Side-chain swaps in a minibinder against a Campylobacterales response regulator

The starting design is an 81-residue helical minibinder, modelled against a mostly helical patch on a two-component transcriptional regulator of the winged helix family from Campylobacterales.

Target sequence: MSTYTTRVLLVEDEEVARKTLSFYLNTIFDEVVVASDGQEGINFYKESFNNDRCFDLVLTDIKMPNKDGIEMIDEILEIVPDQKFIIVSAHKNEEDLLKLINLKVLGYFVKPLNVDDMMDMLQKANDELISAKKDSKEDDSPLVLNNTYTYNRARSLLYKDGLSVKLSKKESQILEVLIKNLGEVVSVERFKEDVWGDLTTNDSAFRTVMKRLKDKIIDDDFIISQKGYGYIIELPYM

Starting binder: MSESDKIYKIIIKYFEGNEERLKEFAEKLLKELKPELPPRAVDILEEAYNTGDYDGLIAQFLWAISSGKIFDVFLEFIKEQ

The predicted pose of the binder on its target:
């Protein structure tokens, strides 16, 4: 068993497929939670999220008979924008491929499922999940920012009193830069380069997003402005 | 409900409360149908058998092979009883 563990949510409405896929997933991943429809899937997802035990991977069919698969994915992405998926589809050329570009898909599998192909894809996905955790050198335990806010480094998620704080992509990226550089002043130029990819970006764009981020943490602000130099997160126990 | 799900429920209901007969049916499936499967699938099925997951083994057969063939083996099994 590796030093890093992987946790998967399987959503499948057909019992034979669900039992079979669950068995295969358990031979590769460290923990598998199984849901029989999209509503159960989102309920399990939310429960795990609220307990700070996020899923590394969600394996689901997009086209389930009750139309819950797409709605479930959308709800999950509102909670964890970078959630990773393996998508199982009946058709290779579905327009769902355009949507998959934005889903951070670790694998795309077309029915009918071949055991060897499926096991190879699942093993590759687990290897990629473990590699990503090893490269980050983080665990899933929360980083305590102050008495009110905690941060999950593996998922780039902010919590207020244990409840998620919805951040835009740019807000989340700014916060991630600060967390990666705890105790260091980060200049406006570094934010422009790391978040906007271009030093010629207008300072006003950065200041607008930073203000929106600080408004969301106003109850116990942990981002210190260093006038003329940039911004810093400095933890009391560092 | 899929044909596989219907057949699965019939088979599992028949063996409800009788683990020994369920195990014997799983052995029959392995003996008769594992030549139709690639080696990796056989290894996975044998692991299910060795760990006592006979209902999981049956589900895997229904998923990997024709549900009609699995049901034919089931009917043959209960006829022999």
């Amino acid at each position: 068993m590796s030093t890093y563990t992987t946790r998967v949510l399987l959503v499948e409405d057909e019992e034979v497929a669900r039992k079979t896929l669950s068995f295969y997933l358990n031979t590769i991943f460290d923990e598998v939670v199984v849901a029989s429809d999209g509503q159960e899937g989102i309920n399990f997802y939310k429960e795990s999220f609220n307990n700070d035990r996020c899923f590394d991977l969600v394996l689901t069919d997009i086209k389930m008979p009750n139309k819950d698969g797409i709605e479930m994915i959308d709800e999950i992405l509102e909670i964890v924008p970078d959630q990773k998926f393996i998508i199982v589809s009946a058709h290779k050329n579905e327009e769902d491929l355009l949507k998959l570009i934005n889903l951070k898909v670790l694998g795309y599998f077309v029915k009918p499922l071949n055991v060897d192909d499926m096991m190879d894809m699942l093993q590759k996905a687990n290897d990629e999940l473990i590699s990503a955790k090893k490269d980050s050198k983080e665990d899933d335990s929360p980083l305590v920012l102050n008495n009110t806010y905690t941060y999950n480094r593996a998922r780039s998620l902010l919590y207020k009193d244990g409840l998620s704080v919805k951040l835009s992509k740019k807000e989340s990226q700014i916060l991630e830069v600060l967390i990666k550089n705890l105790g260091e002043v980060v200049s406006v130029e570094r934010f422009k380069e790391d978040v906007w990819g271009d030093l010629t970006t207008n300072d006003s764009a950065f200041r607008t997003v930073m203000k929106r981020l600080k408004d969301k943490i106003i109850d116990d602000d942990f981002i210190i402005s260093q006038k003329g130099y940039g911004y810093i997160i400095e933890l009391p126990y560092m | 409900m899929s044909e596989s799900d219907k057949i699965y429920k019939i088979i599992i209901k028949y063996f409800e409360g009788n683990e020994e007969r369920l195990k014997e049916f799983a052995e029959k499936l392995l003996k008769e149908l594992k030549p139709e499967l690639p080696p990796r699938a056989v290894d996975i099925l044998e692991e299910a058998y060795n760990t006592g997951d006979y209902d999981g083994l049956i589900a895997q057969f229904l998923w990997a092979i024709s549900s009609g063939k699995i049901f034919d083996v089931f009917l043959e099994f209960i006829k022999e009883q």

Every structure and effect here is computed, so each verdict rests on a prediction rather than an assay.

Binder helix 4 lays A59, Q60, L62 and W63 along the target helix running through V16, T20, F23 and Y24. From helix 3, I44 and A48 meet target F23, A41 meets V115, and R40 forms a salt bridge with D120. Helix 1 covers target E14, E15 and V16 using S4, D5 and Y8, while its K9 pairs with E15. Each step swaps binder residues in the running best.

Step 1. A59I replaces an alanine that sits against target V16 and K19 and has a backbone hydrogen bond to T20. Here the swap lowers predicted binding, and the variant cannot be placed confidently on the target. A branched side chain probably needs more room than these closely spaced helices leave.

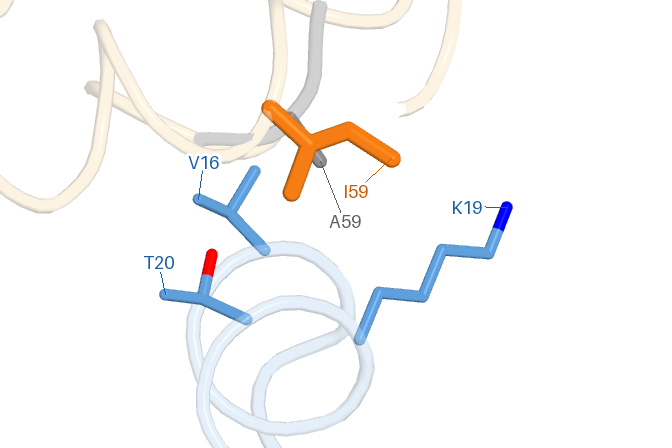
A59I beside target V16, K19 and T20, with the old side chain gray, the new one orange and target residues blue. In every panel, a dashed line is a polar contact in that particular model; the description keeps to bonds found in a majority of the models.

Step 2. A41Y/W63L changes the alanine on target V115 and the tryptophan spanning V16, A17, T20, Y24, L113 and M118. Modelled engagement is reduced relative to the running best, with no reliable pose. Tyrosine may crowd its site or leucine may fit the tryptophan's poorly, but the effects cannot be separated.

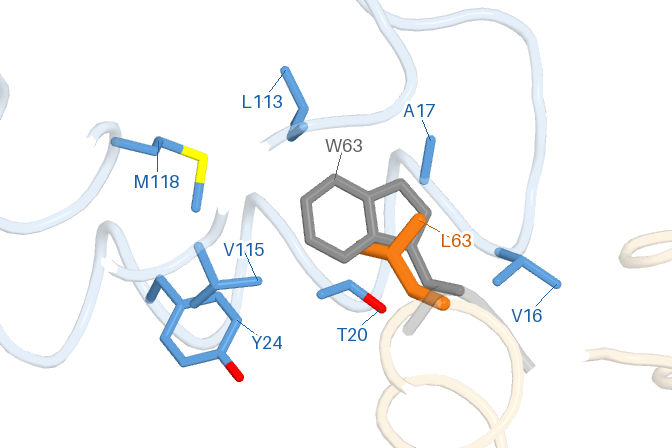
W63L among target V16, A17, T20, Y24, L113 and M118.

Step 3. R40K/Q60W alters the arginine touching target M119 and D120, and the glutamine lying on T20 and F23. Affinity is expected to decrease. No dependable contacts emerge, though lysine's shorter reach and tryptophan's rigid bulk are both plausible causes.

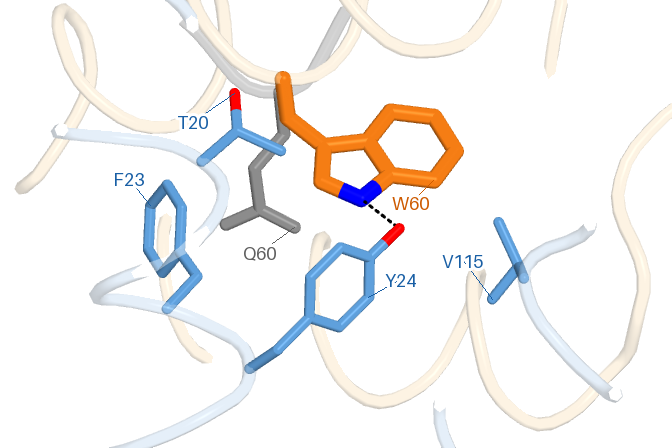
Q60W with target T20, F23, Y24 and V115.

Step 4. A48G/Q60D changes two residues that touch target F23, the glutamine also meeting T20. The variant is modelled as a compromised binder with an uncertain placement. Glycine removes a methyl group and tends to loosen helices, while aspartate brings charge near an aromatic surface, so either could be responsible.

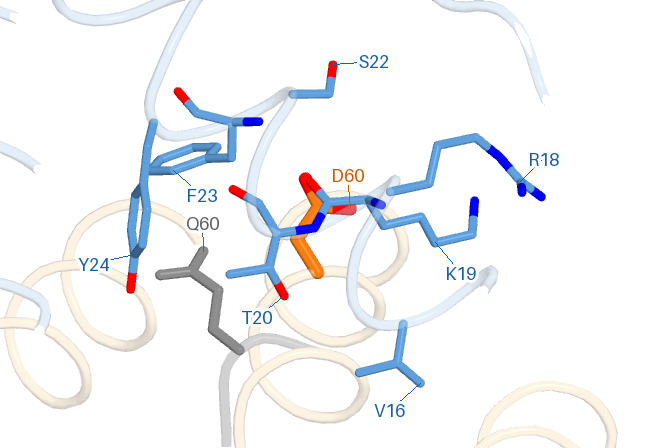
Q60D laid onto the earlier design's pose, near target K19, T20, F23 and Y24.

Step 5. A59Y/Q60M replaces neighbours that together cover target V16, K19, T20 and F23. Predicted affinity goes down, and the starting design remains the running best. There is no trustworthy pose, but step 1 makes the added bulk at 59 a reasonable suspect.

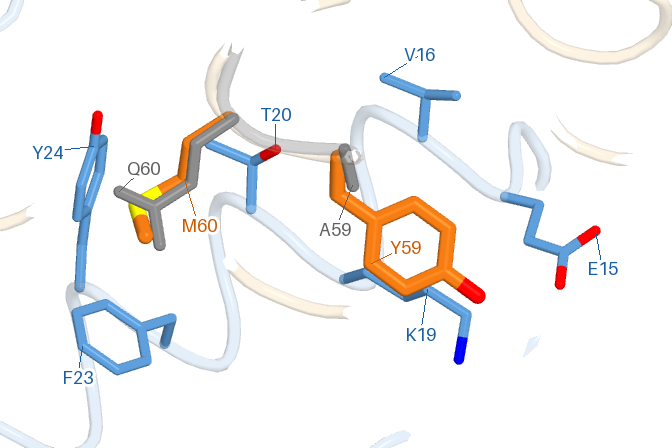
A59Y/Q60M overlaid on the earlier design's pose, beside target V16, K19, T20 and F23.

Step 6. W63F acts alone on the tryptophan reaching from target V16, A17, T20 and Y24 across to L113 and M118. Here the swap raises predicted binding greatly and is carried forward. F63 gives up V16, keeps the other partners and adds L21, while binder R40 trades packing on M119 for a salt bridge to D116. The smaller, wholly nonpolar ring probably seats better in this largely hydrophobic pocket.

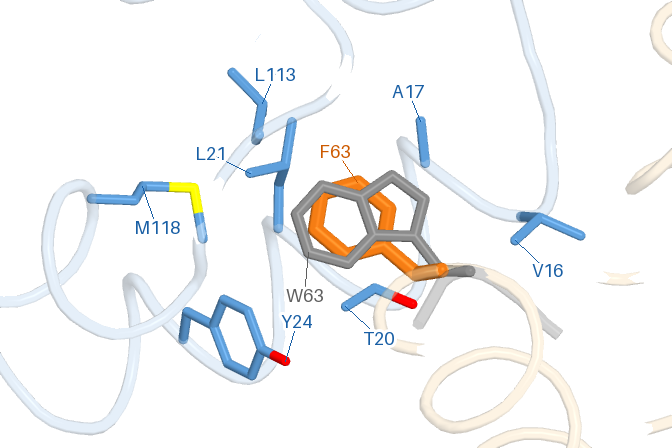
W63F among target A17, T20, L21, Y24, L113 and M118.

Step 7. R40K/A59V changes the arginine now bridging target D116 and D120, and the alanine against V16, K19 and T20. Computed engagement is sharply reduced, and no convincing complex forms. Valine may crowd position 59, and lysine may be unable to span both aspartates as arginine's broad charged group does.

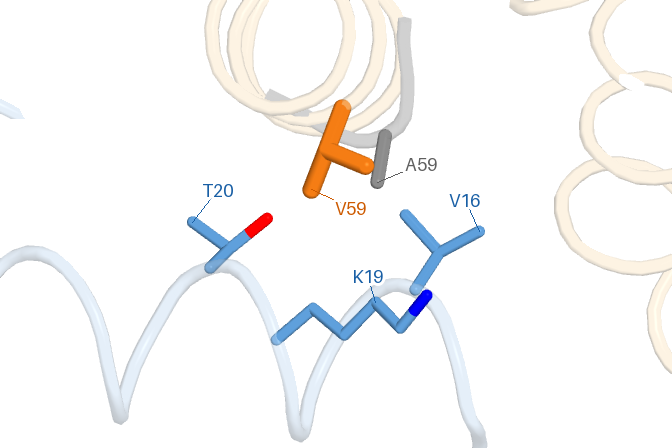
A59V beside target V16, K19 and T20.

Step 8. D5E/R40K pairs the same arginine swap with a change to the aspartate that touches target E14 and hydrogen bonds to the backbone of E15 and V16. Affinity is expected to fall steeply. The pose is unresolved, but both swaps preserve charge, which suggests that length and shape matter at one or both sites.

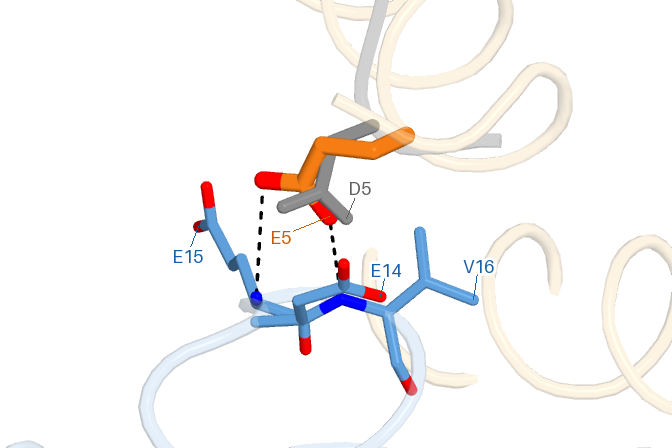
D5E beside target E14, E15 and V16.

Step 9. I44L/G56S changes an isoleucine currently on target F23, Y24 and T27, and a glycine that only grazes F23. The variant is modelled as an improved binder and becomes the running best. L44 rests on Y24 and M119, and S56 on F23. Binder E47 gains contact with target F23, A41 with V115 and R40 with M119, while Q60 leaves F23, and D116 loses its packing with binder P38 and its salt bridge with R40. Better overall packing may outweigh those losses, though neither swap can take sole credit.

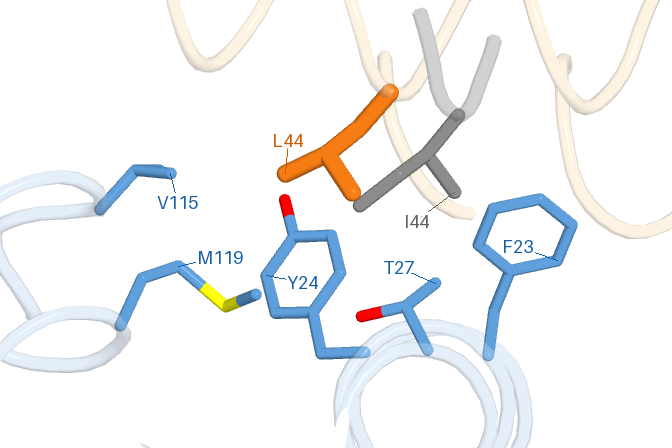
I44L with target F23, Y24, T27, V115 and M119.

Step 10. D5R/Q60H replaces the aspartate holding the target backbone at E15 and V16, and the glutamine now on T20 and Y24. Predicted affinity goes far down, leaving no credible pose. Arginine might seem suited to the nearby glutamates, but its side chain cannot accept backbone hydrogen bonds as aspartate can. The histidine may also contribute.

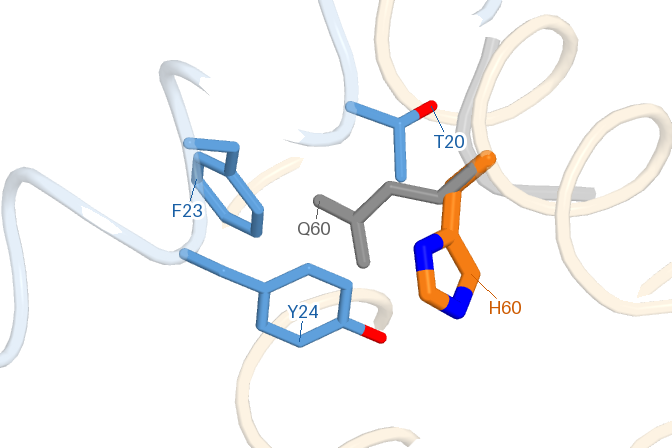
Q60H beside target T20, F23 and Y24.

Step 11. S56F replaces the serine resting on target F23. Here the swap lowers predicted binding severely, and the binder finds no settled position. There is probably too little room beside F23 for another ring.

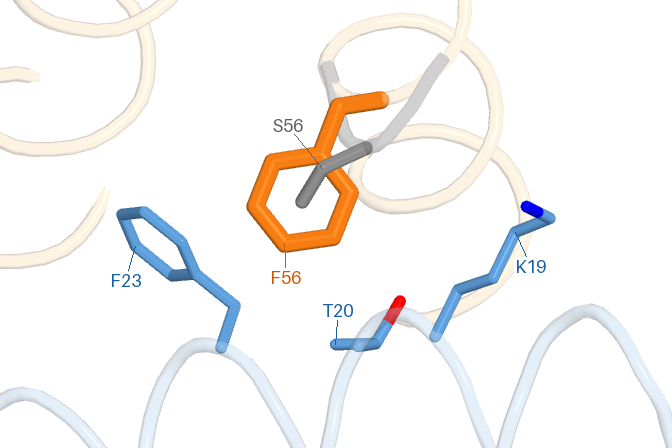
S56F near target K19, T20 and F23.

Step 12. A59L/L62R changes two residues in contact with target V16. Modelled engagement falls far below that of the running best, without a reliable placement. Leucine may overfill position 59, and arginine would put a charge against a nonpolar valine.

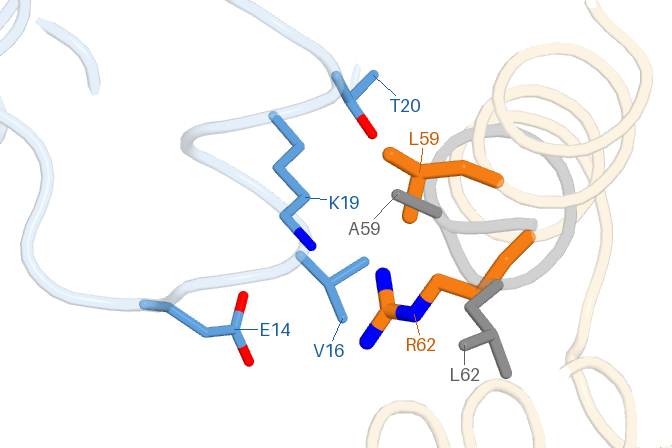
A59L/L62R with target E14, V16, K19 and T20.

Step 13. S2M/P38E changes loop residues that just brush target E14 and D116, respectively. Affinity is expected to stay about the same, and neither swap is kept. M2 packs against E14, E38 sits near the like-charged D116, and binder S4 and K9 lose their contacts with V16 and E15. Small gains and losses may cancel.

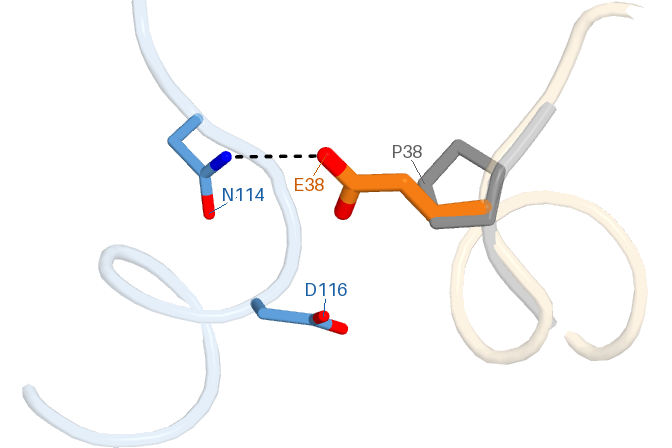
P38E near target N114 and D116.

Step 14. S2N/Q60I alters the serine skimming target E14 and the glutamine on T20 and Y24. The variant is modelled as a badly compromised binder whose pose is uncertain. Since position 2 is peripheral, isoleucine's branching close to the backbone at 60 is the likelier cause, although it is not isolated.

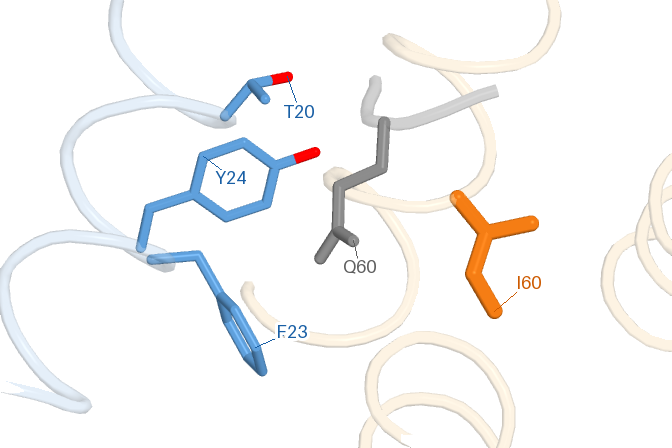
Q60I placed on the earlier design's pose, beside target T20, F23 and Y24.

Step 15. F63M replaces the ring now touching target A17, T20 and L113. Predicted affinity is about unchanged, so F63 stays. Methionine keeps those partners and adds V16, suggesting that a flexible nonpolar chain can fill this pocket about as well.

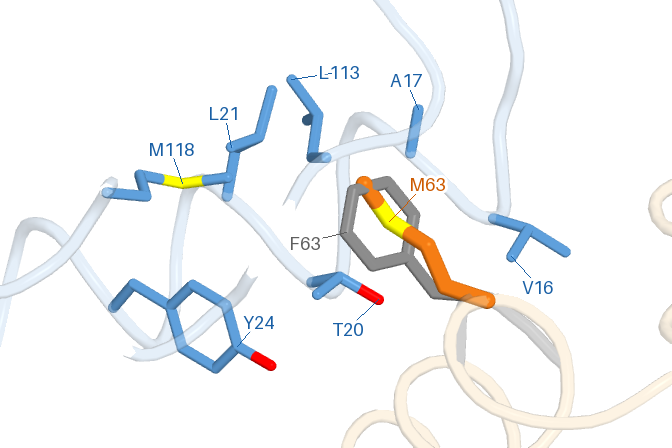
F63M among target V16, A17, T20 and L113.

Step 16. P38S/Q60M changes the proline at the edge of target D116 and the glutamine on T20 and Y24. Here the pair raises predicted binding, and both swaps are kept. S38 hydrogen bonds to D116, while M60 retains the glutamine's contacts, including the backbone hydrogen bond to T20, and adds F23. Either new interaction could explain the gain. The result also points toward A59Y as the trouble in step 5, though the background differs.

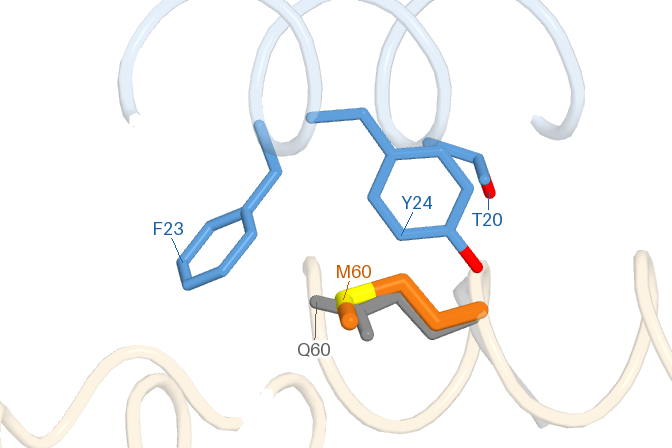
Q60M beside target T20, F23 and Y24.

The best design overall carries P38S/I44L/G56S/Q60M/W63F. It has a confidently modelled interface and is predicted to bind far better than the start.

Final binder: MSESDKIYKIIIKYFEGNEERLKEFAEKLLKELKPELSPRAVDLLEEAYNTGDYDSLIAMFLFAISSGKIFDVFLEFIKEQ

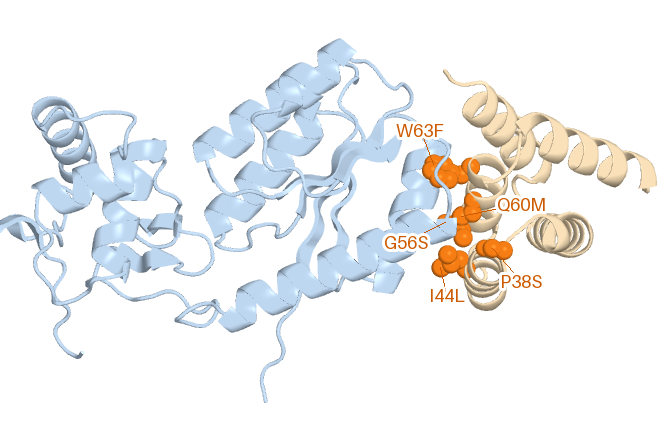
The final complex, with the target pale blue, the binder pale orange and side chains that differ from the start as orange spheres.

For this target, the predictions favor well-fitted nonpolar side chains over the surface around T20, F23, Y24, L113 and M119. Binder position 63 gives the clearest evidence: phenylalanine does far better than tryptophan, and methionine about matches phenylalanine. Leucine at 44 with serine at 56, and methionine at 60 with a hydrogen-bonding serine at 38, are supported as pairs.

They also favor keeping alanine at 59, leucine at 62 on target V16, aspartate at 5 against the E15 and V16 backbone, and arginine at 40 by D120, though only position 59 is tested alone among these. Avoid enlarging 59 or putting a bulky ring at 56. On the weaker evidence of paired swaps, be wary of rings, negative charge or branching near the backbone at 60, and of assuming that a residue of the same charge can stand in at 5 or 40.